A helical minibinder against TraA

The surface covered by the binder was a largely helical face of TraA, a protein from Actinomycetes, where nonpolar side chains lay among charged and polar ones. The binder had 65 residues, forming two helices joined by an aspartate-rich stretch. Every structure and every effect on binding described here was a computed estimate, and none was measured.

Target sequence: MSLILGEPTFTKTSEIRDYCENGRKLIRPLANEFRIASEELKAALKEIPGQSPWLLGADSKVRAMIVAKHLEHAAEGVEATCAGLIRTWLSFDKHFLQDMKKSKRAFDIKG

Starting binder: MKERLRRLYRRLLSIFVKFAEIAESVADDDDDDDDDDSDEFFKNLLNIISNLFKVLSVIKKILNS

Each mutant was made from the best design so far, called the baseline, and compared with it. Replacements always refer to the binder.

Mutant 1 combined M1S at the N-terminus with F41V and N51H in the second helix. The starting design had no reliable placement on TraA, so the old residues had no assignable partners. Where these replacements were made, predicted affinity climbed, and the mutant became the baseline. S1 formed a backbone hydrogen bond to target E47, V41 lay against target G84 and L85, and H51 met target H70 and H73, hydrogen bonding to H70. A compact valine may have let the helices approach closely, while histidine suited a polar patch, but no single replacement could be credited.

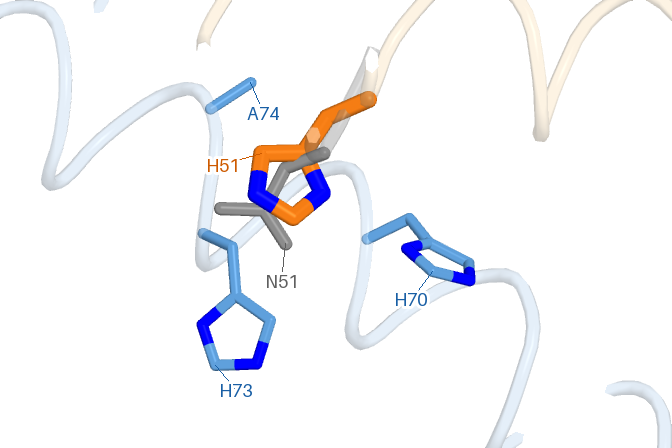
N51H beside target H70, H73 and A74, with the old side chain in gray, the new one in orange and target residues in blue. These views use one predicted model apiece and draw its polar contacts as dashes; the text goes by what most predictions agree on, which may be fewer bonds.

Mutant 2 carried L8F in the first helix, where leucine had rested on target A37 and L41. The variant looked like a far worse binder in the prediction and was discarded. It no longer had a dependable binding position. The rigid ring may have been hard to accommodate among this baseline's side chains, although that implied no general ban on phenylalanine.

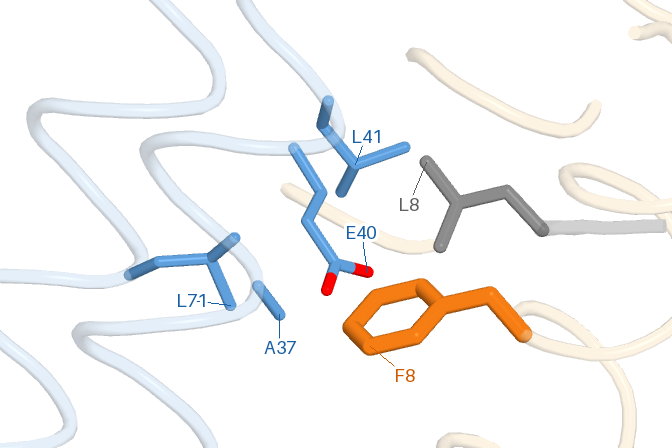
L8F with target A37, E40, L41 and L71.

Mutant 3 carried S1I, replacing the serine whose backbone bonded to target E47. Its modelled binding was weaker than that of the baseline, so serine stayed. Isoleucine touched target E47 and I48, but the hydrogen bond disappeared, as did packing by binder I22, D37 and V41 on target L26, T88 and L85, respectively. Losses so far away suggested that the whole binder had shifted slightly.

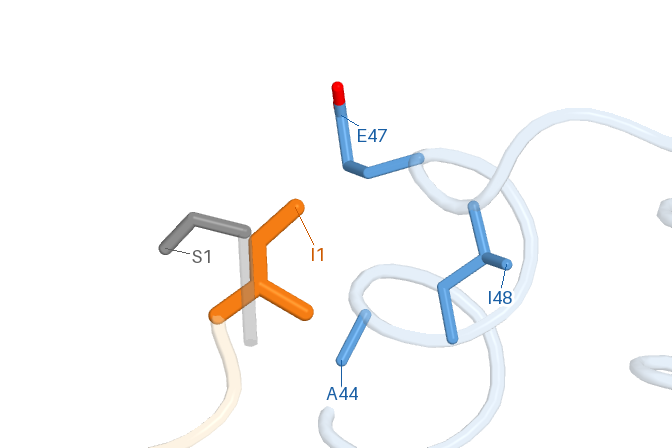
S1I with target A44, E47 and I48.

Mutant 4 combined S1R, L45Y and H51L. Besides the bond from S1 to target E47, this involved L45, which lay on target T81, and H51, which engaged target H70 and H73. Following these replacements, the target was predicted to be bound far less well, and none was kept. No trustworthy complex emerged. Leucine could not supply the histidine's hydrogen bond, and tyrosine may have crowded T81, but their effects could not be separated from that of the arginine.

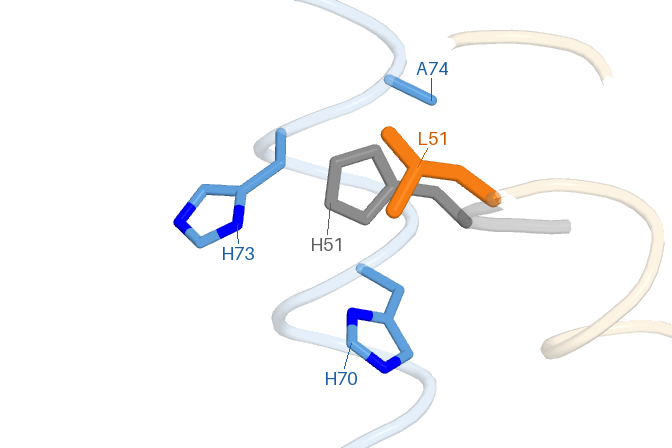
H51L with target H70, H73 and A74.

Mutant 5 paired R4Y with N44H. In the first helix, R4 had formed a salt bridge with target E47, and in the second, N44 had touched target T81. On this prediction, the pair made binding no different, and the baseline stood. Y4 hydrogen bonded to target E40 and lay on A44, while H44 covered target A80 and T81. Binder R11 gained a salt bridge to target E33, but L8, I22 and I48 of the binder each lost some packing. The gains and losses plausibly cancelled.

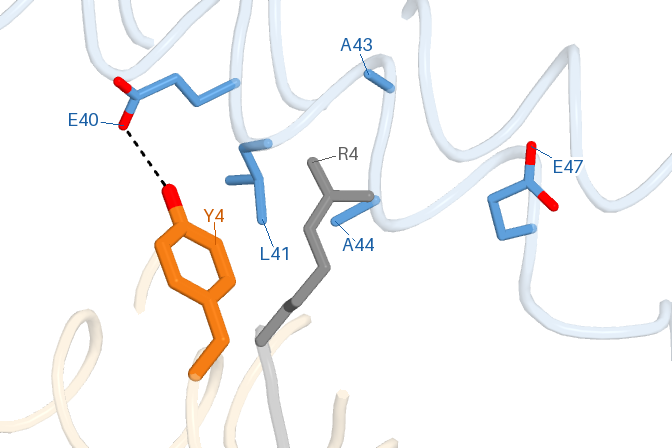
R4Y with target E40, L41, A43, A44 and E47.

Mutant 6 carried K18F, at a first-helix position with no consistent target partner. Modelled against TraA, it showed essentially unchanged affinity and was not adopted. The ring reached target L30 and binder R11 paired with target E33, but binder I22 lost target L26. Adding a hydrophobic contact here seemed only to trade one interaction for another.

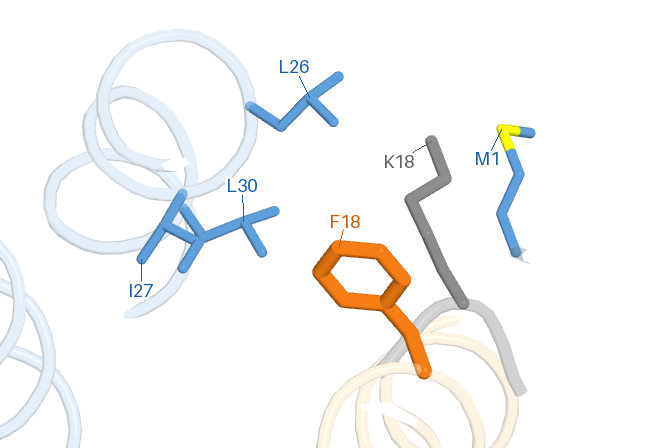
K18F with target M1, L26, I27 and L30.

Mutant 7 shortened side chains in both helices through I15V, E40D and I62G. I15 had touched target F34, binder E40 had paired with target R87, and I62 had rested on target R63. With these replacements, predicted affinity slipped, and the baseline was retained. V15 still reached target F34 and added L30, and D40 kept the salt bridge, but G62 had no lasting contact. Binder L8, I22 and I48 also lost some packing. Glycine, which lacks a side chain and tends to destabilize helices, was a plausible but unproven cause.

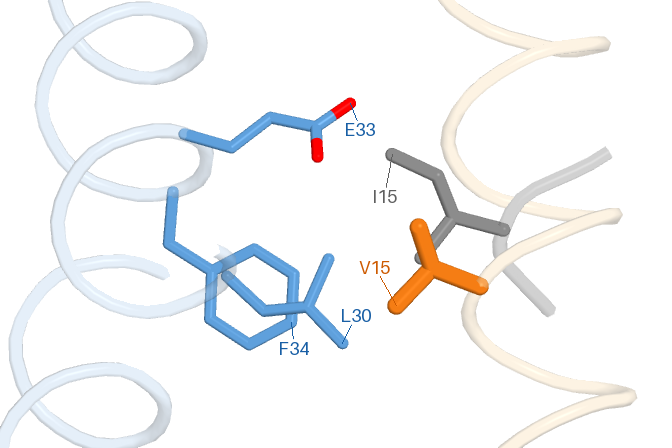
I15V with target L30, E33 and F34.

Mutant 8 carried S38F at the start of the second helix, where serine had made no regular contact. The variant looked like a better binder in the model and became the baseline. F38 settled against target Y19, C20 and T88, although binder L8 lost its contact with target A37. The large ring probably buried surface that serine had been too small to reach.

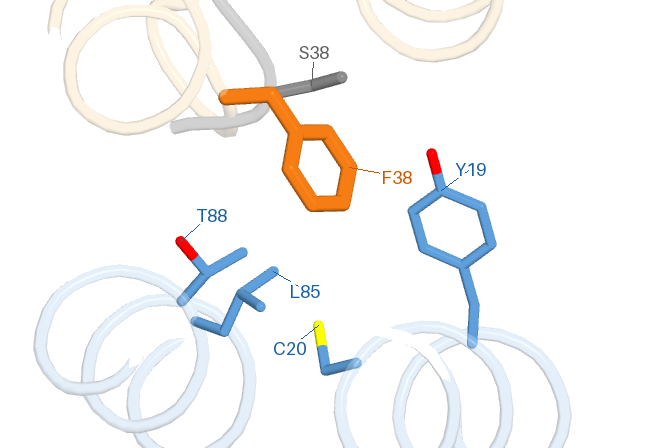
S38F with target Y19, C20, L85 and T88.

Mutant 9 carried D29L, late in the first helix, where aspartate had hydrogen bonded to target Y19. Its computed binding was stronger than the baseline's, so the leucine was carried forward. L29 lay against the same tyrosine. Covering an aromatic ring with a nonpolar side chain was apparently worth more than the hydrogen bond, perhaps because aspartate is costly to strip of water.

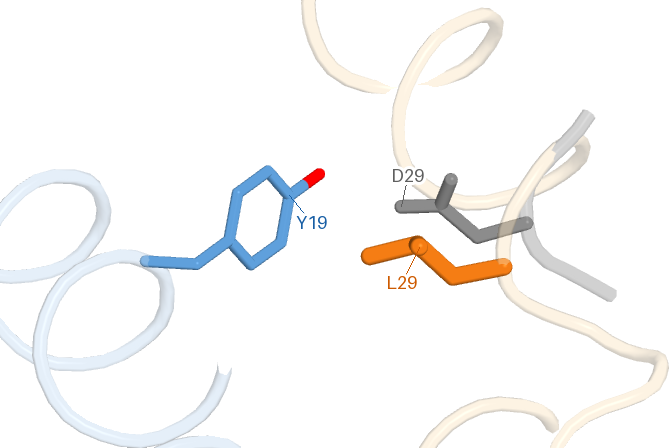
D29L with target Y19.

Mutant 10 carried D35S in the connecting loop, where aspartate had no persistent partner on TraA. Following this replacement, the target was expected to be bound about as well as before, and aspartate stayed. Serine only grazed target F92, and a salt bridge that the baseline made between binder R11 and target E40 disappeared. This position probably lay too far out for a small polar residue to matter.

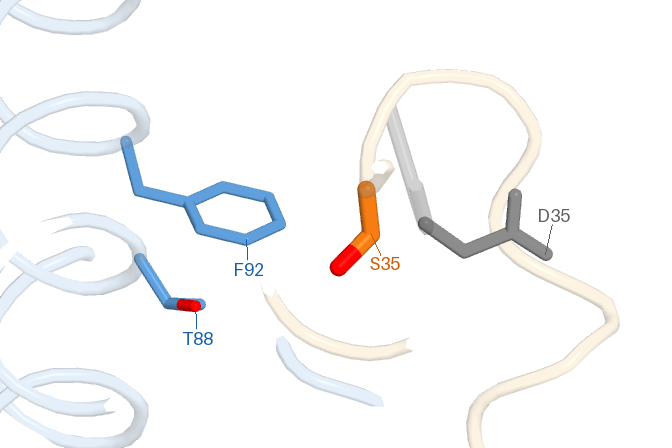
D35S with target T88 and F92.

Mutant 11 paired F38T with V55F in the second helix. F38 had covered target Y19, C20 and T88, while V55 had nestled among target V67, H70 and L71. On this prediction, the pair made binding much weaker, and it was dropped. The binder could no longer be placed with confidence. Threonine presumably gave up what the ring at 38 had gained, and phenylalanine may have overfilled the valine's site, but their shares of the loss were unknown.

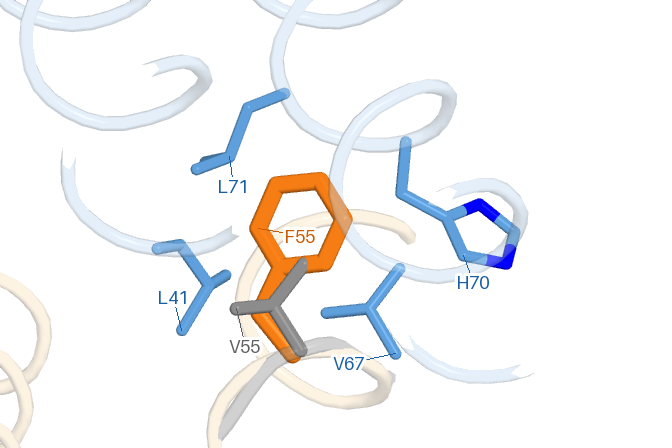
V55F, laid onto the earlier design's pose, with target L41, V67, H70 and L71.

Mutant 12 paired L8I with N44P. In this baseline, L8 touched target A37, E40 and L41, and N44 touched target T81. The computed result was a loss in affinity, so neither was kept. I8 no longer reached A37, while P44 met target A80 and T81. Further away, binder I22 lost target L26, V26 lost its backbone bond to target Y19, and F38 came off that tyrosine. Proline may have distorted the second helix, though isoleucine's different branching could also have contributed.

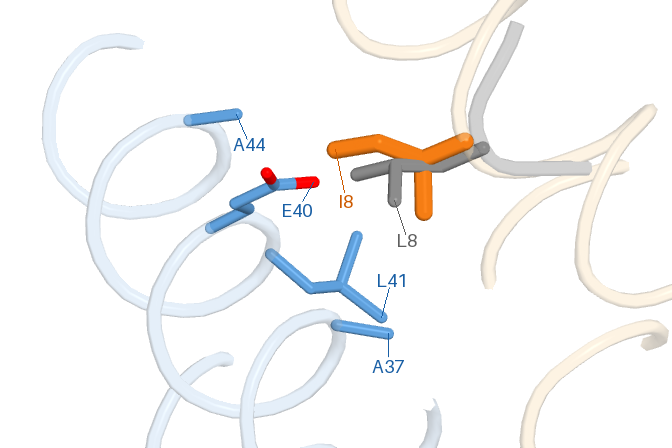
L8I with target A37, E40, L41 and A44.

Mutant 13 combined L8F, N44Y and I59L. L8 and N44 had the partners just described, and I59, in the second helix, touched target L41. Where these replacements were made, predicted affinity was preserved, and the baseline did not change. F8 and L59 kept the old contacts and Y44 spanned target A80 and T81, while binder R11 lost target E40 and binder I48 lost target F34. The contacts did not explain the contrast with mutant 2. The improved baseline or the accompanying replacements may have made the ring tolerable.

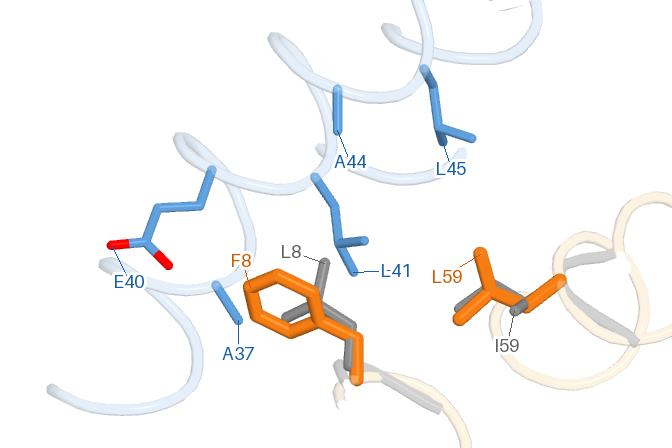
L8F and I59L with target A37, E40, L41, A44 and L45.

Mutant 14 paired V26A in the first helix with I62G. V26 had both touched target Y19 and bonded to it through the backbone, and I62 had lain on target I48 and R63. The variant looked like a worse binder in the prediction and was set aside. A26 merely brushed Y19, and G62 scarcely reached I48. Hydrogen bonds from binder S25 to target Y19, and from binder D37 to target T88 and S91, also vanished. Trimming side chains probably loosened both ends of the interface.

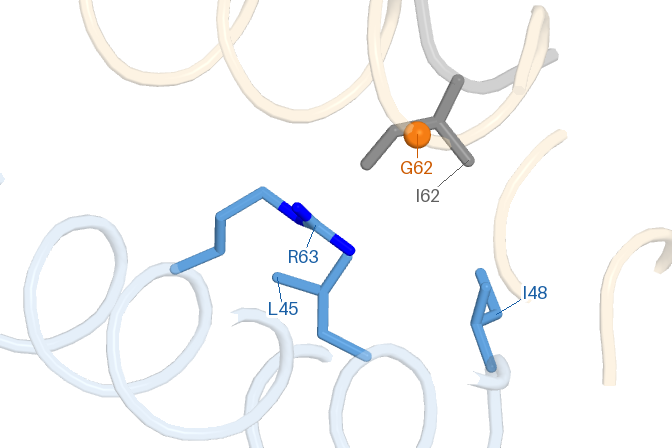
I62G with target L45, I48 and R63.

Mutant 15 paired S1A with L12S. S1 had bonded to target E47, and L12, in the first helix, had rested on target F34. Its modelled binding was far weaker than the baseline's, and it was rejected. A1 only skimmed target E47 and I48, and S12 made no sustained contact. Binder I22 also lost target L26, and V26 lost its bond to target Y19. Putting a small polar residue in the hydrophobic center was the likelier cause, although it was not tested alone.

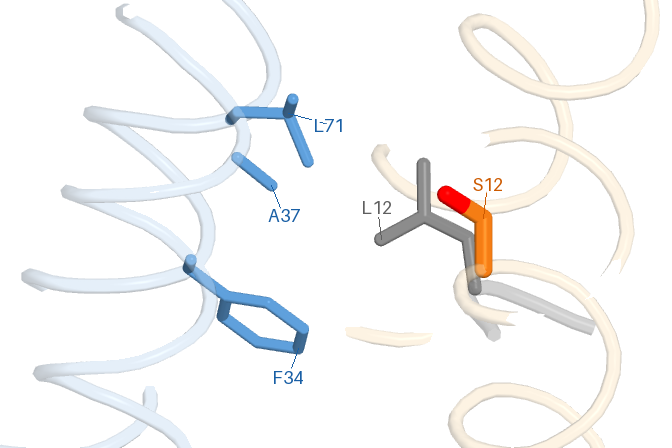
L12S with target F34, A37 and L71.

Mutant 16 paired I22F with D33T, both in the first helix. I22 had touched target L26, and D33 had no stable partner. Following these replacements, the target was predicted to be bound better, and both were kept. F22 reached target Y19, G23, I27 and L85, whereas T33 hardly met target F92. Binder R11 lost target E40, and I62 lost target I48. The ring, using the room above a glycine, probably supplied the gain, but it was not isolated from D33T.

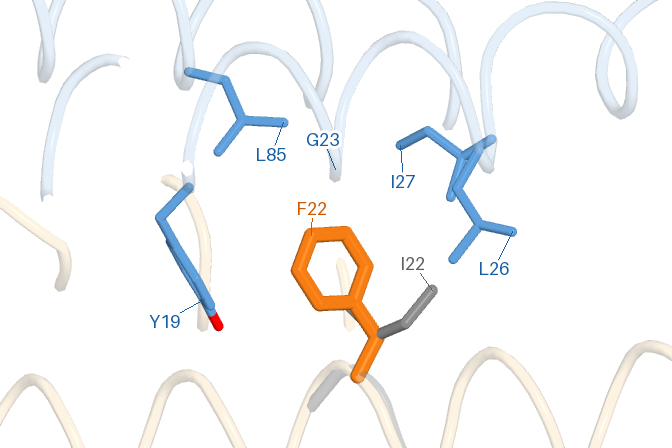
I22F with target Y19, G23, L26, I27 and L85.

Mutant 16 was the best design overall, with a confidently modelled interface and far better predicted binding than the start. It carried M1S, I22F, D29L, D33T, S38F, F41V and N51H.

Final binder: SKERLRRLYRRLLSIFVKFAEFAESVADLDDDTDDDDFDEVFKNLLNIISHLFKVLSVIKKILNS

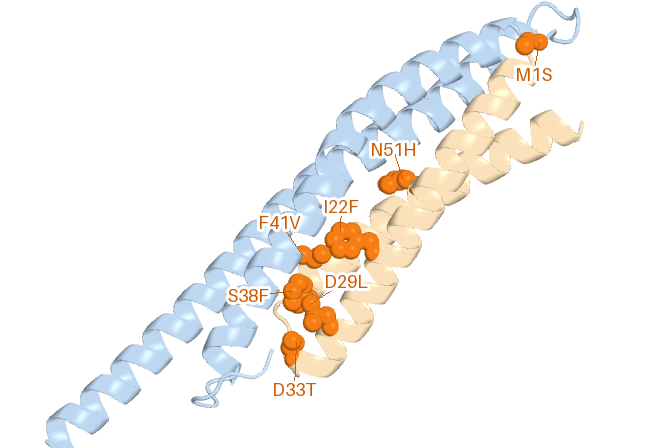
The final complex, with the target in pale blue, the binder in pale orange and side chains that differ from the start as orange spheres.

The predictions favored a long hydrophobic interface. At its center, binder L12, I15, F19, I48 and L52 surrounded target F34. Around target Y19, they favored generous nonpolar side chains, with aromatic rings at binder positions 22 and 38 and aliphatic ones at 26 and 29. Compact V41 faced target G84 and L85, while V55 faced V67, H70 and L71, and binder L8 and I59 covered target L41. Polar residues lined the edges, where binder R4, R11 and E40 paired with target E47, E33 and R87, and H51 bonded to target H70.

The predictions gave no reward for a ring at binder position 18 or a serine at 35, and preferred serine to isoleucine at position 1. They argued against shrinking residues 12, 26, 38 or 62, enlarging 45 or 55, making 51 nonpolar, or putting proline at 44, although those warnings came from combined replacements. A ring at 8 was tolerated in only one setting, so leucine remained the safer predicted choice.